Student: The target is a branched-chain amino acid ABC transporter protein from Neisseriaceae, possibly a single domain of it: MSDYQQAQQQLTEMIDYLRTHQSTDCAAAEREDDDLVRLSLQQRILTPNDSTTIERIDQYYKKFFADKQA

The starting binder is a nanobody of 124 residues: DVQLVESGGGLVQAGGSLRLSCAASGFTFSDYTMYWGRQAPGKGREWVSGISSDGSQTAYASSVKGRFTISRDNAKNTLYLQMNNLKPEDTALYYCARPSSNIVIDGIDDYDHWGQGTQVTVSS

The two are predicted to dock like this:
């Protein structure tokens, strides 16, 4: 799996998580909706040549799920 | 020198419309994803909207979706925000921003230059 394909899969996993695990607190839910919007935009604009962005997505992904494993 | 200069703010009644402009210079505008952000008095900065470098992809914060439209004219090095059906909670200093690259997942936290802003005040 290429780094680009991995980054696209990581974005999909985070999007799917937010769609299925929405907070009950209204303020948190609104922030999660805004996160979902930005993740979706990132997925639409990402290209294979954007190695800096691919690396940043991997870092974000690891942090995103680390916070949820508690 | 990178410069972003916002204009078009003002005082408007609730339900009204304004169109903001951001004149960009000192960099290749057409290579960059661009943002609008805002900051209400006594509040932190809030990401409002983003647009891809060629204008083909747009995104909006849930608080403004359906009311605001981001656009750009790369021939004029200008970013726009059409704001319709304005509400008092839209009152803020509005600024355009250039993210450090095509990274949009960090929102307001990952940009390397922003303008001084244009004030929008919406009366009820």

Where do they meet?

Tutor: On a largely helical surface. Numbering is sequential along each chain, with no antibody scheme. In the binder's CDR3 loop, Ile103 lies against target Thr53 and Arg56, Val104 against target Leu41, Gln42 and Ile45, and Ile105 against target Leu39, Gln42, Ile57 and Tyr60. CDR2 hydrogen-bonds to target Arg44, while the framework meets target Asp34, Val37, Arg38 and Leu41. These structures and the effect of every substitution come from computational predictions, not measurements. Each mutant is compared with the template, the best design so far.

Student: What happens with Ile103 to Glu and Val104 to Thr?

Tutor: Predicted binding is essentially unchanged, so the template stays. Glu103 still touches target Arg56 but leaves Thr53. Thr104, shaped like valine but carrying a hydroxyl, gives up packing against target Gln42 and Ile45 and hydrogen-bonds to the backbone of Arg38 and Gln42. The polar gains may offset the lost packing.

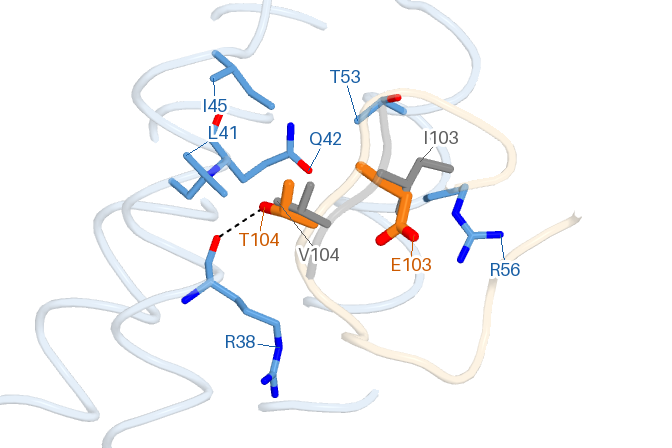
Ile103 to Glu and Val104 to Thr, old side chains gray and new ones orange, with target residues including Gln42 and Arg56 in blue. Throughout, dashed lines are the polar contacts of just the one model drawn; only those that persist from model to model count as bonds in the text.

Student: And Val104 to Tyr, Ile105 to Phe and Gly107 to Ser?

Tutor: They reduce predicted binding. The mutant cannot be placed reliably, so its contacts are unknown. Two aromatic rings may be too bulky where aliphatic side chains fitted around target Gln42, but no substitution can be singled out.

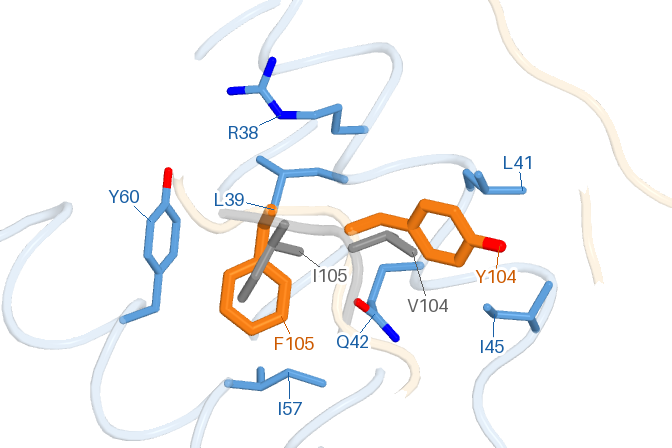
Val104 to Tyr and Ile105 to Phe, with target Leu39, Gln42 and Ile45.

Student: In CDR2, what about Gln57 to Val and Thr58 to Ile?

Tutor: Predicted binding is reduced. In the template, the side chain of Gln57 and the backbone of Thr58 both hydrogen-bond to target Arg44. Valine cannot replace glutamine's bond, which is a possible cause, though there is no dependable structure to confirm it.

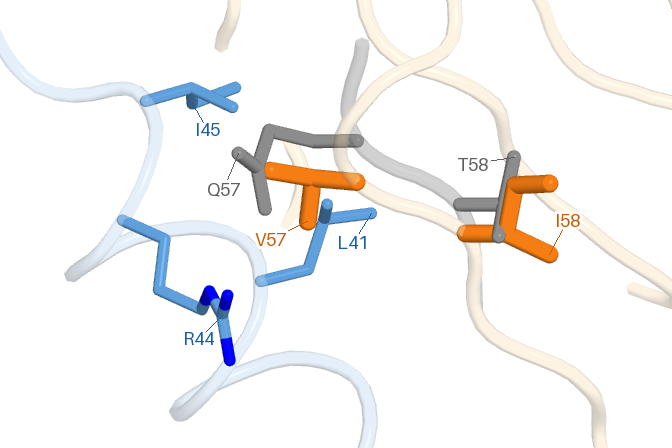
Gln57 to Val and Thr58 to Ile, with target Leu41, Arg44 and Ile45.

Student: Back in CDR3, Asp106 to Pro with Gly107 to Asp?

Tutor: Predicted binding improves, and this mutant becomes the template. Asp106 formed a salt bridge with target Arg56; Pro106 instead nestles against target Asp35, Arg38, Leu39 and Tyr60. Gly107 only grazed target Arg38, whereas Asp107 rests on Tyr60. Proline offers a compact nonpolar ring, and both substitutions should stiffen the loop, so either or both may contribute.

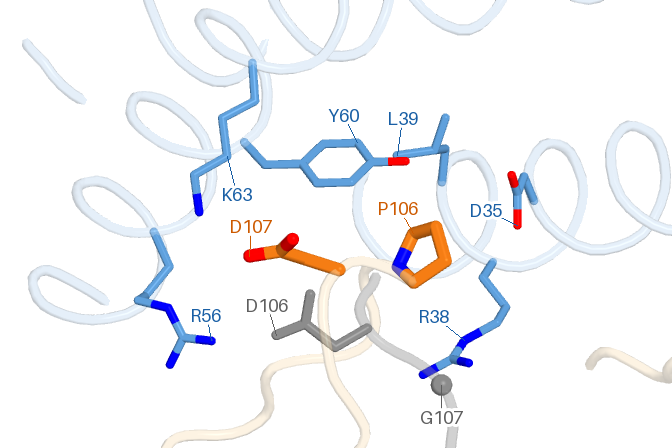
Asp106 to Pro and Gly107 to Asp, with target Asp35, Arg38, Leu39, Arg56 and Tyr60.

Student: How do Asn102 to Thr and Ile103 to Val fare?

Tutor: The pair reduces predicted binding. Thr102 keeps the backbone bond to target Gln42, adds packing on Ile45 and hydrogen-bonds to Asp50 and Thr53. The shorter Val103 keeps target Thr53 but loses Arg56. These contacts don't readily explain the decline.

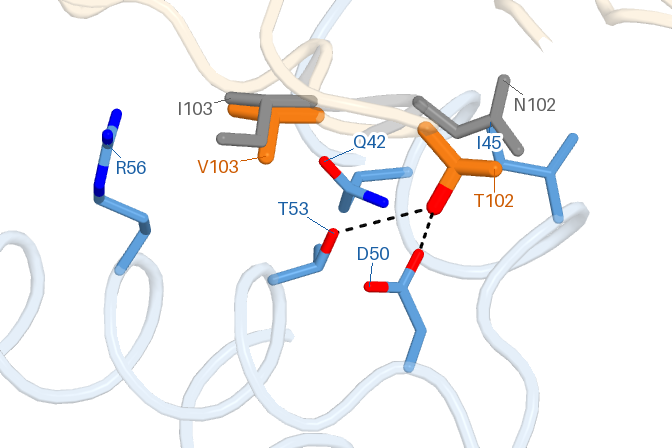
Asn102 to Thr and Ile103 to Val, with target Asp50, Thr53 and Arg56.

Student: What about Ile103 to Ser and Ile105 to Leu?

Tutor: Predicted binding is improved, and both enter the template. Ser103 only brushes target Thr53 and Arg56, where isoleucine packed. Leu105 retains packing on target Arg56, Ile57 and Tyr60 and a backbone bond to Arg38, but lets go of Leu39 and Gln42. Meanwhile, binder Ser100 gains a hydrogen bond to target Arg56. Perhaps a smaller residue and a differently branched one let the loop settle more comfortably.

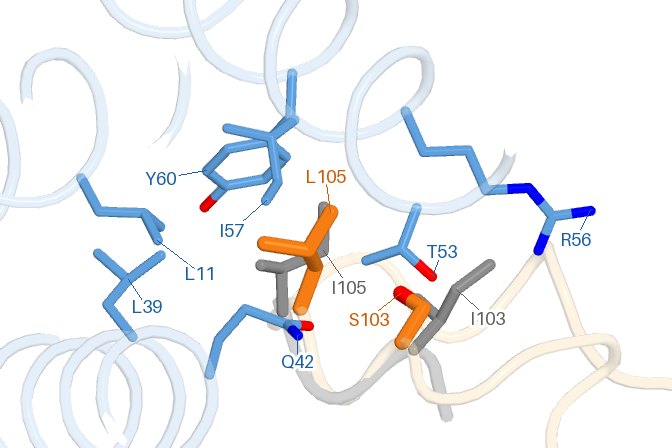
Ile103 to Ser and Ile105 to Leu, with target Thr53, Arg56, Ile57 and Tyr60.

Student: And Gln57 to Glu with Pro106 to Leu?

Tutor: Predicted binding is greatly reduced. Glu57 turns the hydrogen bond with target Arg44 into a salt bridge, which looks harmless. Leu106, however, leaves proline's site and touches only target Arg56, while binder Val104 and Leu105 lose their backbone bonds to target Arg38. The disturbed CDR3 seems the likelier cause.

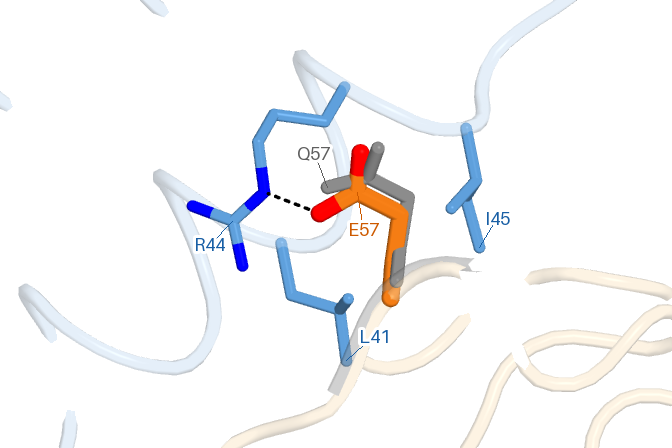
Gln57 to Glu, with target Leu41, Arg44 and Ile45.

Student: What do Ser101 to Arg and Asn102 to Arg do?

Tutor: They leave predicted binding reduced. Ser101 packed on target Thr52 and hydrogen-bonded to Thr53; Arg101 reaches that Thr53 only through its backbone. Arg102 merely keeps the backbone bond to target Gln42. Neither new charge finds a partner, and target Arg56 nearby may repel them.

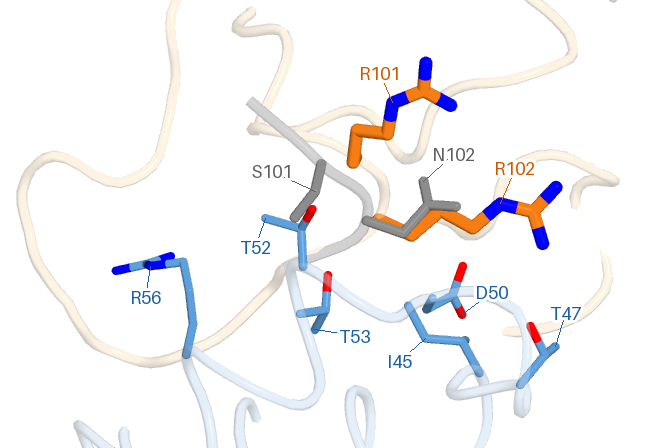
Ser101 to Arg and Asn102 to Arg, with target Asp50, Thr52, Thr53 and Arg56.

Student: Suppose we take Ser100 to Trp, Pro106 to Trp and Ile108 to Gln.

Tutor: That brings a large reduction in predicted binding. Trp100 exchanges a hydrogen bond to target Arg56 for packing on Thr52. Trp106 keeps only target Arg38 among proline's partners, and Gln108 loses isoleucine's faint touch on that residue. Binder Val104 and Leu105 again lose their backbone bonds to it, suggesting that the big rings displace the loop.

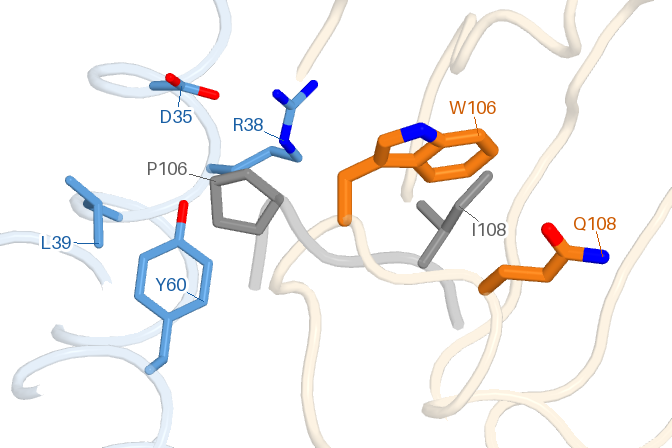
Pro106 to Trp and Ile108 to Gln, with target Asp35, Arg38, Leu39 and Tyr60.

Student: What of Ser103 to Ile together with Pro106 to Leu?

Tutor: Predicted binding falls sharply. Ile103 recovers its packing on target Thr53 and Arg56, but Leu106 hardly reaches the target, and binder Val104 loses target Ile45 and its backbone bond to Arg38. An earlier template accommodated Ile103, so suspicion falls mainly on losing the proline.

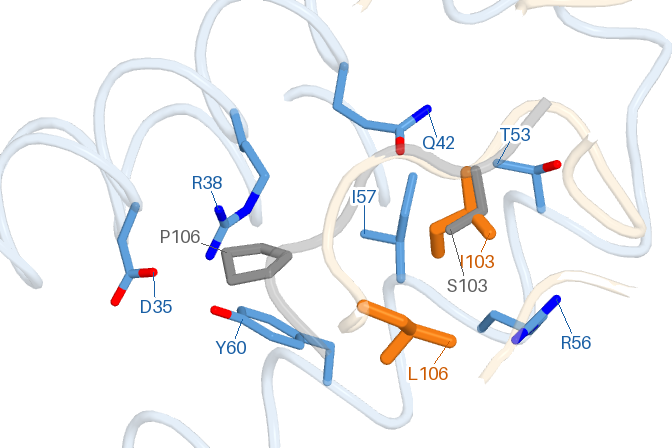
Ser103 to Ile and Pro106 to Leu, with target Arg38, Thr53, Arg56 and Tyr60.

Student: How about Thr33 to Val in CDR1, Ser56 to Lys in CDR2 and Asp110 to Glu in CDR3?

Tutor: This mutant has improved predicted binding and becomes the template. Val33 skims target Ile45 just as threonine did, binder position 56 has no stable contact before or after, and Glu110 loses aspartate's salt bridge with target Arg56. The contacts don't account for the gain.

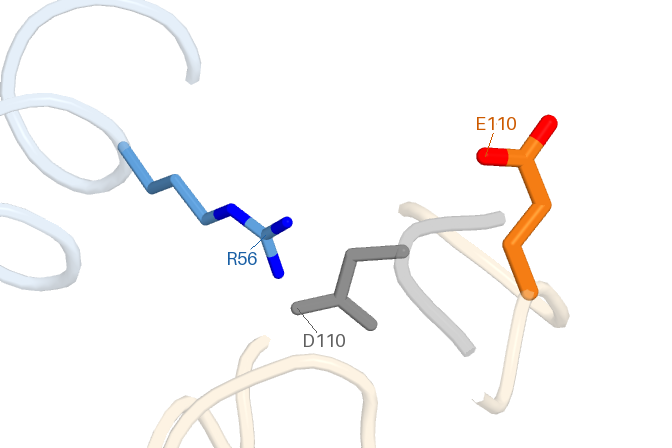
Asp110 to Glu, with target Arg56.

Student: And Ser101 to Arg, Leu105 to Thr and Tyr111 to Lys?

Tutor: Predicted binding is much reduced. Thr105 keeps the backbone bond to target Arg38 but loses leucine's packing on Arg56, Ile57 and Tyr60; it is probably too short and polar for that patch. Arg101 also gives up the hydrogen bond that Ser101 now makes to target Arg56. Binder position 111 has no lasting contact either way.

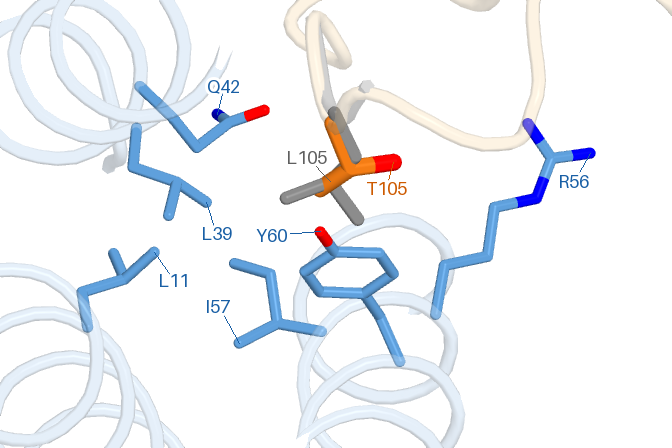
Leu105 to Thr, with target Arg56, Ile57 and Tyr60.

Student: What comes of pairing Pro106 to Leu with Ile108 to Gln?

Tutor: A steep reduction in predicted binding. Leu106 abandons proline's partners for target Arg56, and the neighbors shift too: binder Ser101 and Leu105 lose hydrogen bonds, and Val104 loses target Ile45. Neither residue at binder position 108 holds a steady contact, so the proline substitution is the probable cause.

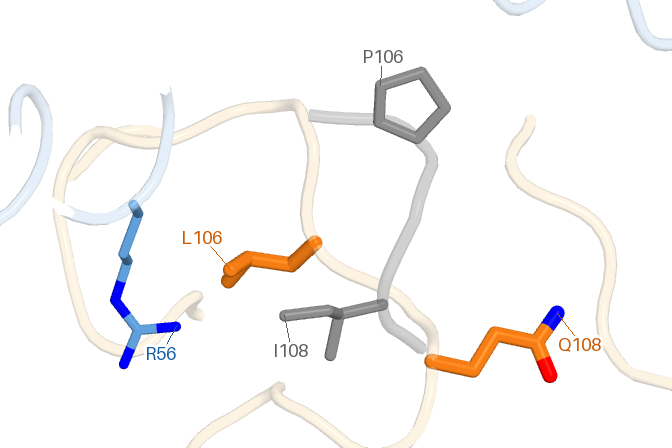
Pro106 to Leu and Ile108 to Gln, with target Arg56 and the old binder overlaid on the new pose.

Student: What about Tyr32 to Asn, Leu105 to Pro and Pro106 to Leu?

Tutor: Together they greatly reduce predicted binding. Here Leu106 does pack on target Arg38, Leu39 and Tyr60, but Pro105 keeps only the backbone bond to target Arg38 and none of leucine's packing. Binder position 32, in CDR1, stays without a stable contact. Apparently leucine and proline cannot simply trade places.

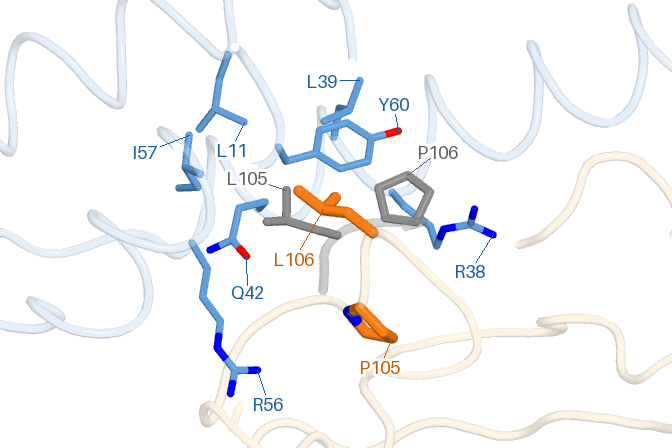
Leu105 to Pro and Pro106 to Leu, with target Arg38, Leu39, Ile57 and Tyr60.

Student: And Val33 to Ser with Leu105 to Pro?

Tutor: Predicted binding is again strongly reduced. No trustworthy pose emerges, so any explanation is tentative. Val33 had only a glancing contact with target Ile45, which makes the loss of the well-packed Leu105 the more plausible cause.

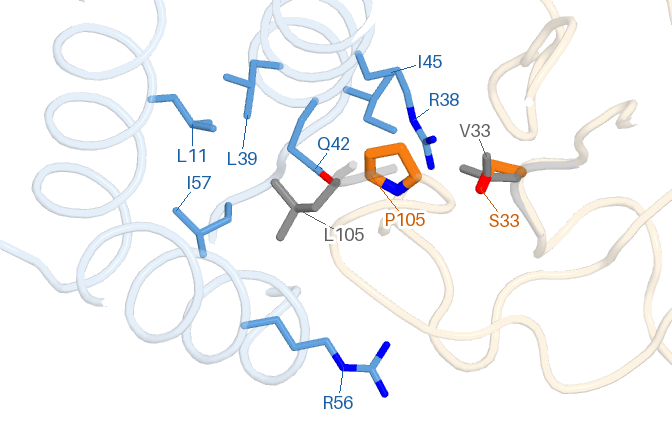
Val33 to Ser and Leu105 to Pro, overlaid on the template's pose, with target Ile45, Arg56 and Ile57.

Student: How does a mutant with Gln57 to Glu, Ser101 to Leu and Ser103 to Ile compare?

Tutor: Its predicted binding is reduced. Glu57 forms a salt bridge with target Arg44 but loses Ile45. Leu101 meets target Thr52 and Thr53 in place of serine's hydrogen bond to Arg56, and Ile103 packs on target Thr53 and Arg56. Further along, binder Pro106 and Asp107 stop packing on target Tyr60, so local gains may come at the expense of the loop's overall fit.

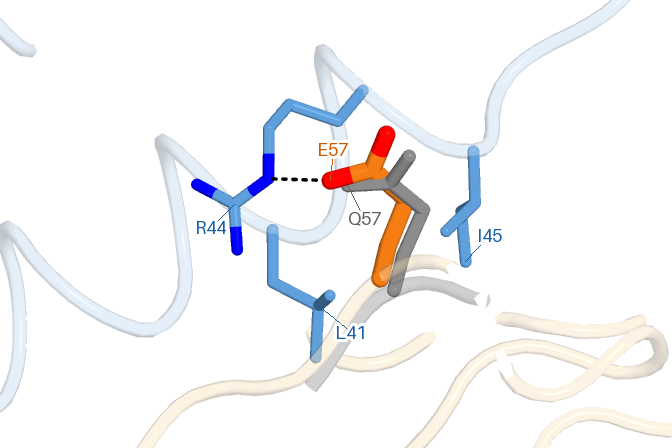
Gln57 to Glu, beside target Leu41, Arg44 and Ile45.

Student: What about Ser103 to Thr and Pro106 to Arg?

Tutor: These reduce predicted binding. Thr103 adds hydrogen bonds to target Thr53 and Arg56, while Arg106 forms a salt bridge with target Asp35 and bonds to the backbone of Arg31. But proline's packing is gone, as is the backbone bond from binder Leu105 to target Arg38. The polar additions seem insufficient compensation.

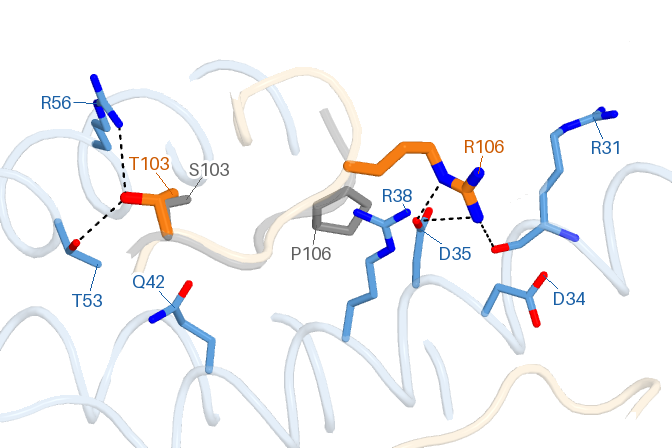
Ser103 to Thr and Pro106 to Arg, with target Arg31, Asp35, Thr53 and Arg56.

Student: And Gln57 to His with Leu105 to Pro?

Tutor: Predicted binding drops a long way. His57 keeps target Ile45 but loses Arg44. Pro105 packs on target Arg38, Leu39 and Tyr60, no longer reaching Arg56 or Ile57. Binder Ser62, Ser101 and Val104 each lose a hydrogen bond as well, so both substitutions may do harm.

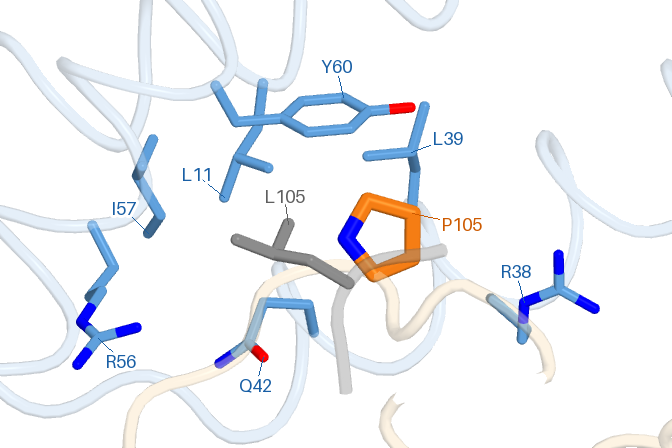
Leu105 to Pro, with target Arg38, Leu39, Arg56, Ile57 and Tyr60.

Student: Which design comes out best overall?

Tutor: The template carrying Thr33 to Val, Ser56 to Lys, Ile103 to Ser, Ile105 to Leu, Asp106 to Pro, Gly107 to Asp and Asp110 to Glu. Its predicted binding is greatly improved over the start, and its interface is modelled with moderate confidence. Its sequence is: DVQLVESGGGLVQAGGSLRLSCAASGFTFSDYVMYWGRQAPGKGREWVSGISSDGKQTAYASSVKGRFTISRDNAKNTLYLQMNNLKPEDTALYYCARPSSNSVLPDIDEYDHWGQGTQVTVSS

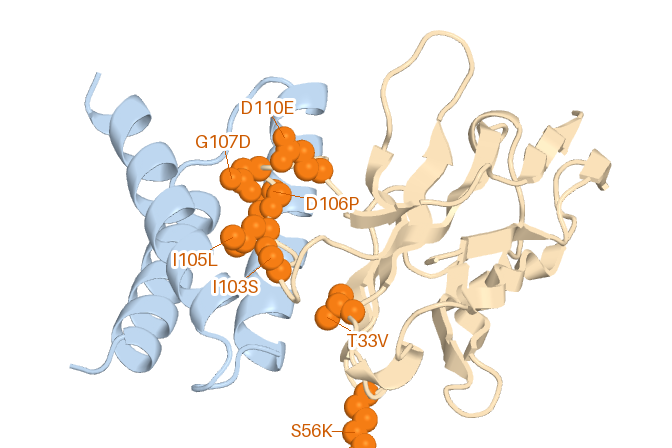
The final complex, target pale blue and binder pale orange, with side chains that differ from the start as orange spheres.

Student: So what does this target want from a binder?

Tutor: The predictions favor a compact, nonpolar stretch of CDR3. Binder Val104 covers target Leu41, Gln42 and Ile45, Leu105 reaches target Arg56, Ile57 and Tyr60, and Pro106 fits against target Asp35, Arg38, Leu39 and Tyr60. Backbone bonds to target Arg38 and Gln42 secure this stretch, and binder Asp107 adds contact with target Tyr60.

Around that core, they favor small polar residues at binder positions 100, 101 and 103, the first two hydrogen-bonding to target Arg56. Binder Gln57 and the backbone of Thr58 hold target Arg44. In the framework, Trp47 covers target Val37 and Arg38, Ala59 meets target Leu41, and Ser62 bonds to target Asp34.

They disfavor replacing Pro106, putting proline or threonine at 105, and crowding CDR3 with aromatics or arginines, though these substitutions all came in combinations, so individual blame is inferred. Extra hydrogen bonds or salt bridges are not expected to help when they cost the loop its central packing.